The target was the small nuclear ribonucleoprotein Prp3 C-terminal domain-containing protein from Agaricales.

Target sequence: MSGPQLFLALARMHHISNPPKFRRLKRFATQANVSGFVKTGKPGVLVFEGEQASIKRFLGNVRGLRYLDFHHVDTKPMPVSQTRRLAGAKNGLQELKDMSELVNVTECIGEKGWFRVQMGMSKGEGFIQKICVENMHYLPNRTKNSRQCDT

Starting minibinder sequence: SPQEEEDQRQVEFWYELAVVEMEEIRRALGVPSLTERFVFALLKELFGKFISERVIRKLTRRVARELARLHRERLRAQ

All structures here were predicted, and every binding outcome was computed from them rather than measured.

Trial 1 made the swap R9F in helix 1, and predicted binding underperformed the starting design, which remained the baseline. Both side chains lay against target His14, so the contacts did not explain the loss, although an aromatic ring lacks arginine's capacity for polar interactions.

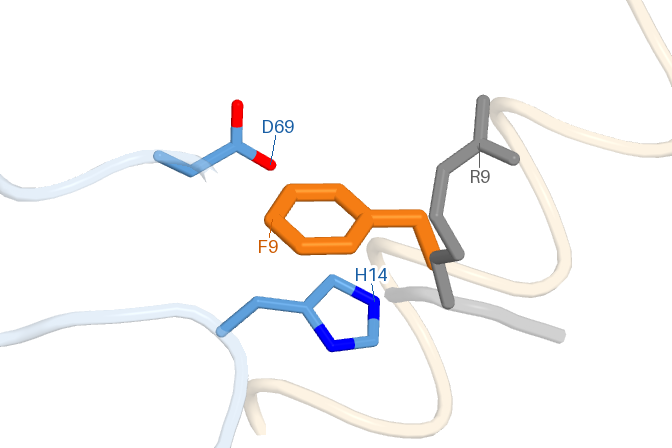
R9F beside target His14 and Asp69, with the old side chain in gray, the new one in orange and target residues in blue. The close-ups each come from a single predicted structure, whose polar contacts are dashed; the discussion ignores those that don't recur across predictions.

Trial 2 paired L17H with V20K in helix 1, and predicted affinity fell far below the baseline. Binder Leu17 had rested on target Met99, Met119 and Met121, and binder Val20 on target Met99, Ser100 and Val103. The variant could not be placed reliably. Polar or charged groups probably suited this methionine-rich surface poorly, but neither swap was tested alone.

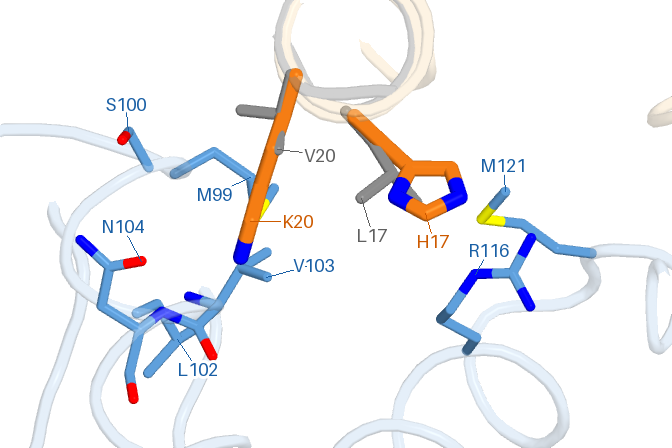
L17H and V20K laid onto the baseline pose, near target Met99, Ser100, Val103 and Met121.

Given F38Q in helix 2, the trial 3 variant was expected to surpass the baseline in binding, and it became the new baseline. Binder Phe38 had touched target Ile131, Cys132 and Asn135, whereas glutamine found no lasting partner. The pose shifted, separating binder Arg9 from target His14 and binder Arg37 from target Tyr138. Lost contacts alone did not explain the gain; removing the ring may have let the binder settle more favorably.

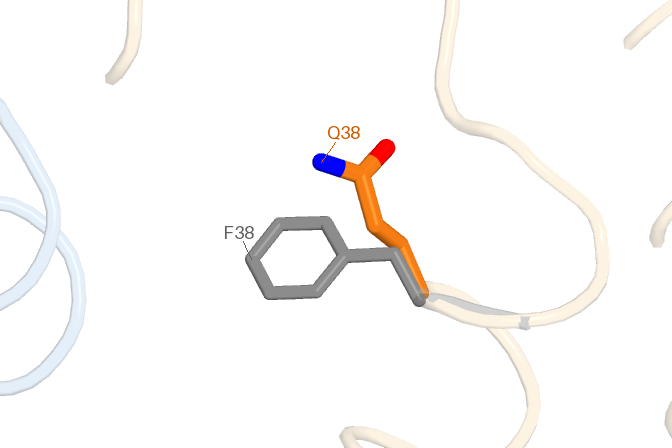
F38Q with the old binder laid onto the new pose and no target residue near enough to be drawn.

In trial 4, with L46Y in helix 2, modelled recognition of the target was much poorer. Tyrosine kept leucine's packing against target Met121 and Phe127 and its backbone hydrogen bonds to target Ser122, and added a hydrogen bond to target Arg116. The contacts gave no evident cause, though a rigid, bulky ring may have fitted badly.

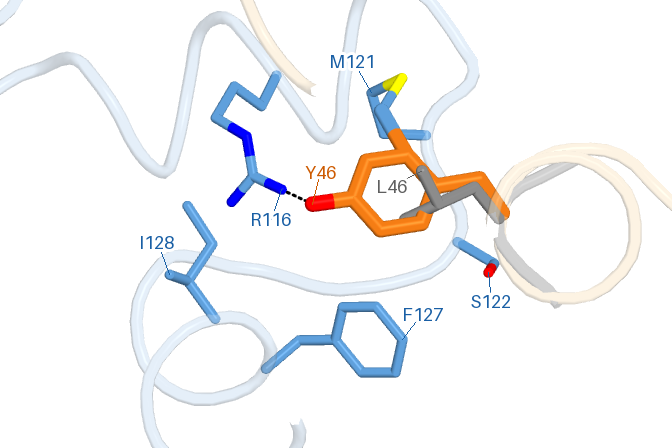
L46Y among target Arg116, Met121, Ser122 and Phe127.

After E24P and F47N in trial 5, the predicted interface was much less stable. Proline removed binder Glu24's salt bridge to target Lys112 and may have distorted helix 1. In helix 2, binder Asn47 still met target Met121 but offered less nonpolar surface than phenylalanine. Either swap could have been responsible.

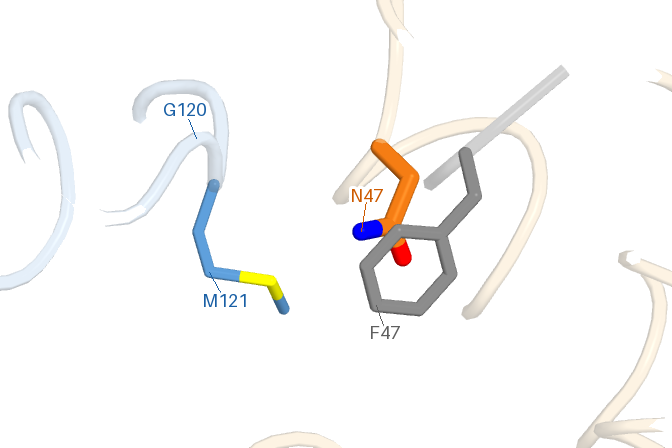
F47N beside target Gly120 and Met121.

Trial 6 combined E12D and F13M in helix 1, and computed binding outperformed the baseline, so both were carried forward. Binder Asp12 kept the salt bridge to target Lys42 and added packing and a hydrogen bond to target His14, which binder Arg9 also touched again. Binder Met13 retained phenylalanine's contacts with target Arg12 and Pro43 but not Met119. The shorter acid and more flexible neighbor may together have fitted these target loops better.

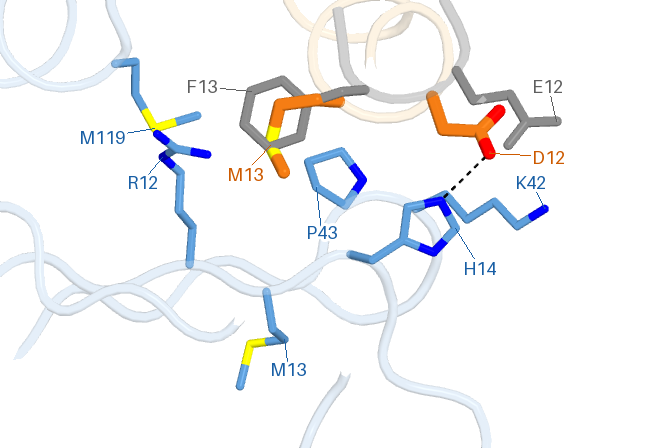
E12D and F13M with target Arg12, His14, Lys42, Pro43 and Met119.

For V20Y with E24M in trial 7, predicted affinity dropped steeply relative to the baseline. Binder Tyr20 touched target Ser100 and Val103 but lost valine's contact with target Met99, while binder Met24 gave up the salt bridge to target Lys112. Binder Leu17 also left target Met119. Added bulk, lost charge or both could have unsettled helix 1.

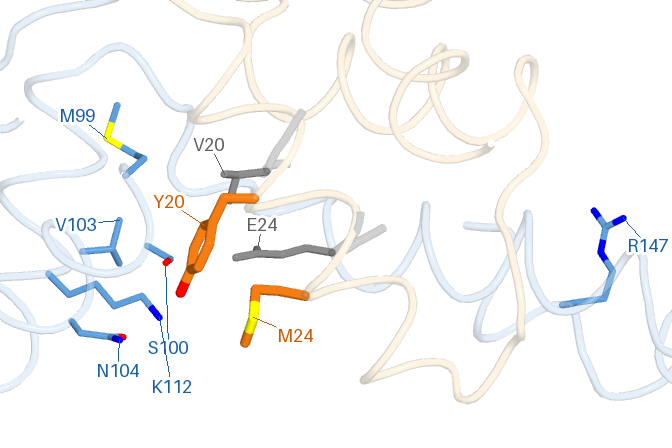
V20Y and E24M near target Met99, Ser100, Val103 and Lys112.

Given D12P and E16F, the trial 8 variant was expected to fall far short of the baseline in binding. Binder Asp12 had engaged target His14 and Lys42, and binder Glu16 had formed a salt bridge with target Lys39 and a hydrogen bond to the backbone of target Met99. No dependable pose emerged. Losing both acids while putting proline into helix 1 was a likely cause.

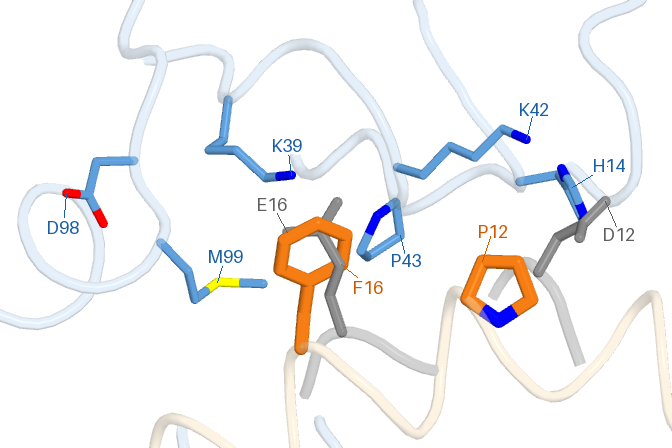
D12P and E16F with target His14, Lys39, Lys42 and Met99.

In trial 9, with M13Q and G48K, predicted recognition was poorer. Binder Met13 had packed against target Arg12 and Pro43. Glutamine instead hydrogen-bonded to target Arg12 and the His14 backbone and leaned on that histidine, which binder Asp12 no longer contacted. Binder position 48, in helix 2, had no persistent target partner before or after.

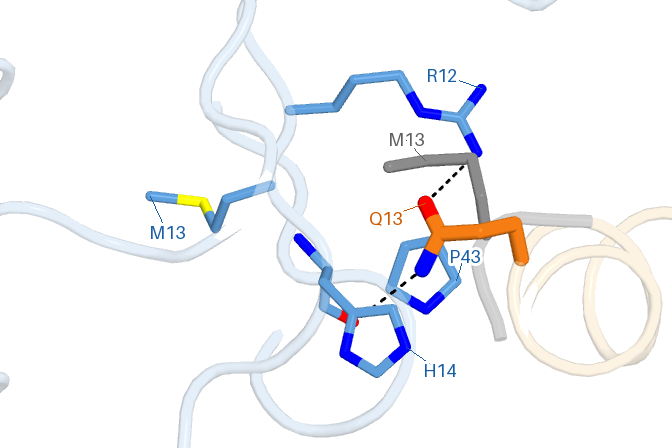
M13Q beside target Arg12, Met13, His14 and Pro43.

After M13Q and A77R in trial 10, the modelled interface was less stable than the baseline's. Binder position 77, in helix 3, made no regular contact in either form. Binder Gln13 repeated its hydrogen bonds, binder Asp12 again lost target His14, and binder Leu17 lost target Met119. Although never isolated, glutamine was the likeliest common cause, apparently competing with its neighbor for the histidine.

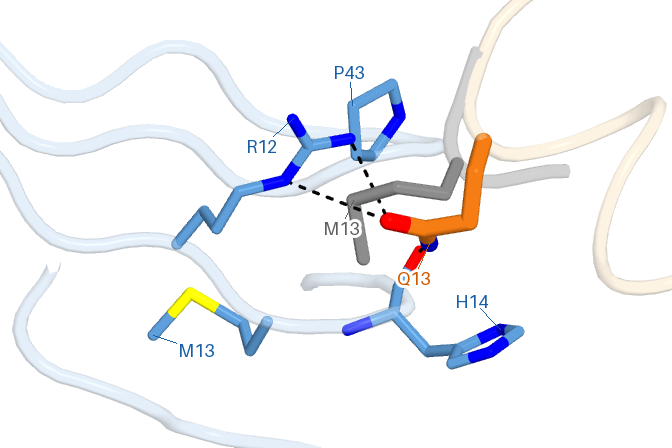
M13Q with target Arg12, His14 and Pro43.

Trial 11 introduced W14F in helix 1, and predicted binding exceeded the baseline's, so the swap was kept. Tryptophan had packed against target Met119, which phenylalanine only grazed. Meanwhile, binder Glu16 gained packing against target Lys39 and Asp98, and binder Phe47 against target Gly120. The smaller ring may have allowed both helices to sit closer.

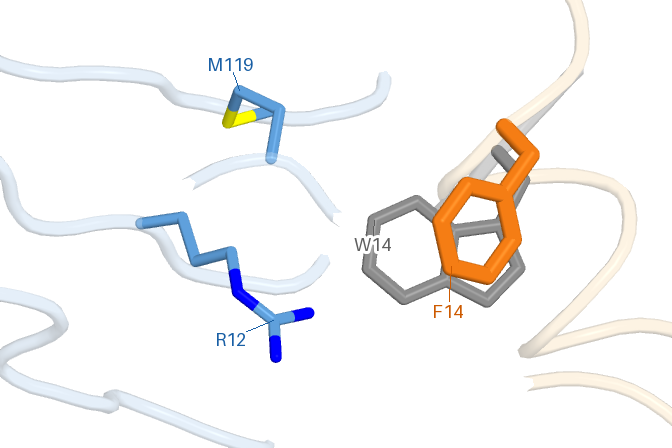
W14F near target Arg12 and Met119.

For E21Y in trial 12, computed affinity fell sharply. At this helix 1 site, tyrosine preserved packing against target Arg116 and Met121 but could not replace glutamate's salt bridge to the arginine. Binder Glu24 formed its own bridge to that residue, apparently without making up the loss.

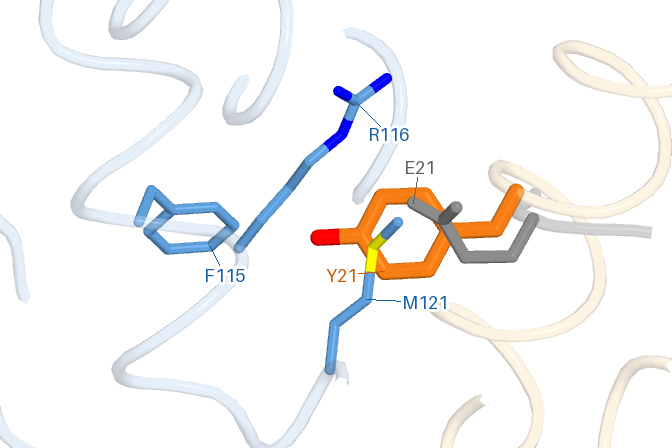
E21Y beside target Phe115, Arg116 and Met121.

Given L46M and F50S in helix 2, the trial 13 variant was expected to bind better than the baseline, which it replaced. Binder Met46 kept leucine's contacts with target Met121, Ser122 and Phe127. Binder Ser50 stayed against target Gly120 and hydrogen-bonded to its backbone, as a phenylalanine side chain could not. Binder Glu24 also gained a salt bridge to target Arg116. These polar additions may have helped, but neither swap could be credited separately.

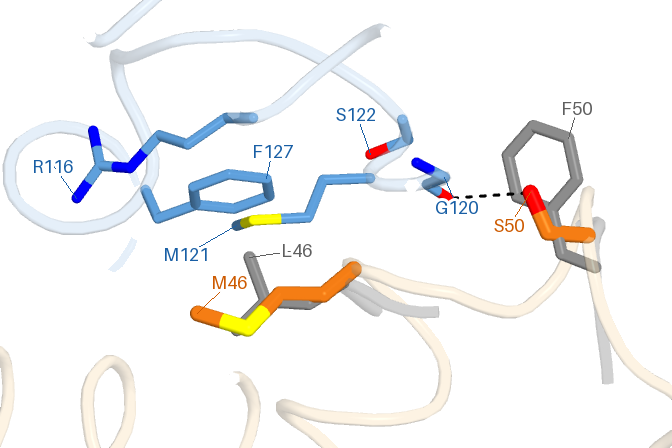
L46M and F50S with target Arg116, Gly120, Met121, Ser122 and Phe127.

In trial 14, with E21D, modelled recognition was poorer. Aspartate retained the salt bridge to target Arg116 but touched target Ile128 instead of Met121. Elsewhere along helix 1, packing against target His14, Lys39 and Ile128 was lost. Charge alone seemed insufficient, suggesting that glutamate's reach also mattered.

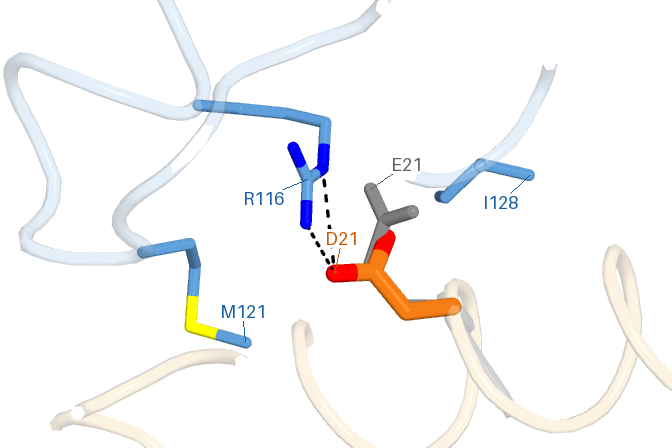
E21D among target Arg116, Met121 and Ile128.

After L42I in trial 15, the interface was predicted to be about as stable as before, and the baseline kept leucine. Both isomers met target Ile131 from helix 2, suggesting some tolerance of shape, although binder Ile25 lost contact with target Ile128.

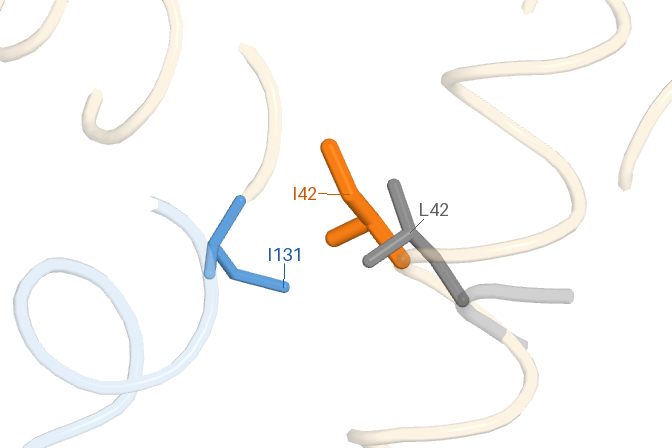
L42I beside target Ile131.

Trial 16 combined R9Q and E45L, and predicted binding underperformed the baseline. Binder Arg9 had packed against target His14 and paired with target Asp69, but glutamine scarcely reached either. In helix 2, binder Leu45 kept glutamate's contacts with target Ser122 and Phe127 while replacing the salt bridge to target Lys130 with simple packing. Either lost charge pair could have contributed.

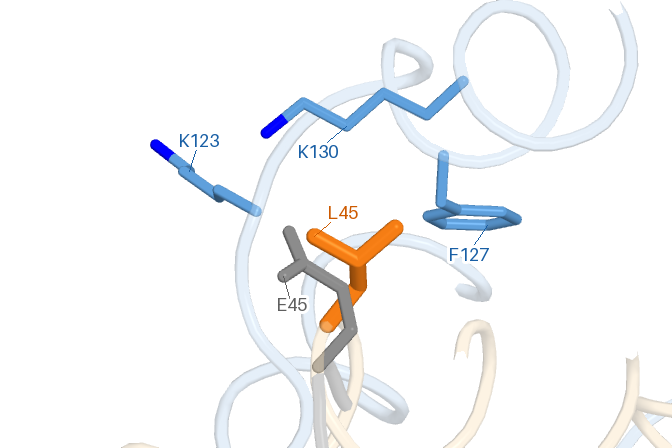
E45L near target Lys123, Phe127 and Lys130.

For E21K in trial 17, predicted affinity fell far below the baseline. Lysine still touched target Met121 but put a positive charge beside target Arg116, probably turning attraction into repulsion. The pose moved, and binder Glu45 lost its backbone hydrogen bond to target Ser122.

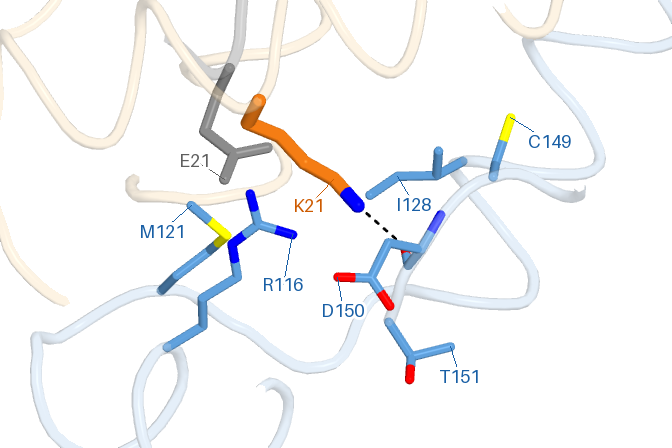
E21K with target Arg116, Met121 and Ile128.

The best design overall was the trial 13 variant, carrying E12D, F13M, W14F, F38Q, L46M and F50S. Its interface was confidently modelled, and its predicted binding was far better than that of the start.

Final sequence: SPQEEEDQRQVDMFYELAVVEMEEIRRALGVPSLTERQVFALLKEMFGKSISERVIRKLTRRVARELARLHRERLRAQ

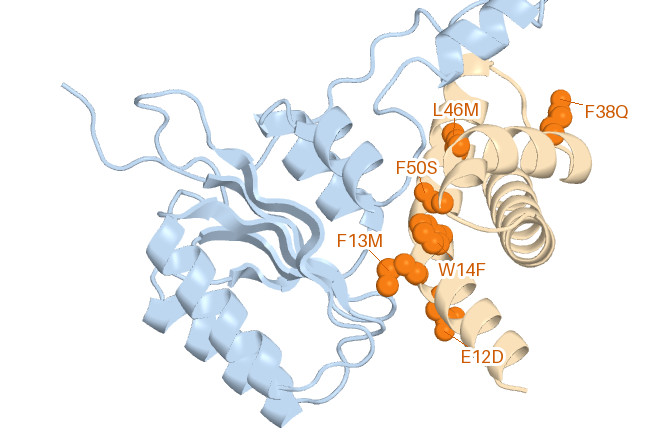
The final complex, with the target in pale blue, the binder in pale orange and side chains that differ from the start as orange spheres.

The predictions favored a nonpolar center bordered by acids. Binder Leu17, Val20, Met46 and Phe47 together covered target Met99, Met119, Met121 and Phe127, while leucine or isoleucine at binder position 42 served against target Ile131. The clearest preference was for glutamate at binder position 21, which reached both target Arg116 and Met121. Binder Asp12, Glu16, Glu24 and Glu45 paired with target Lys42, Lys39, Lys112 and Lys130, respectively, although those binder positions were only changed in double swaps.

At the binder's other sites, the predictions favored Arg9 near target His14 and Asp69, and slimmer replacements for several aromatics: Phe14, Gln38, Met13 together with Asp12, and Ser50 together with Met46. They disfavored phenylalanine at binder position 9, tyrosine at 46, and tyrosine, aspartate or lysine at 21. Paired swaps also argued against prolines in helix 1, glutamine at 13, and polar or bulky replacements in the nonpolar center.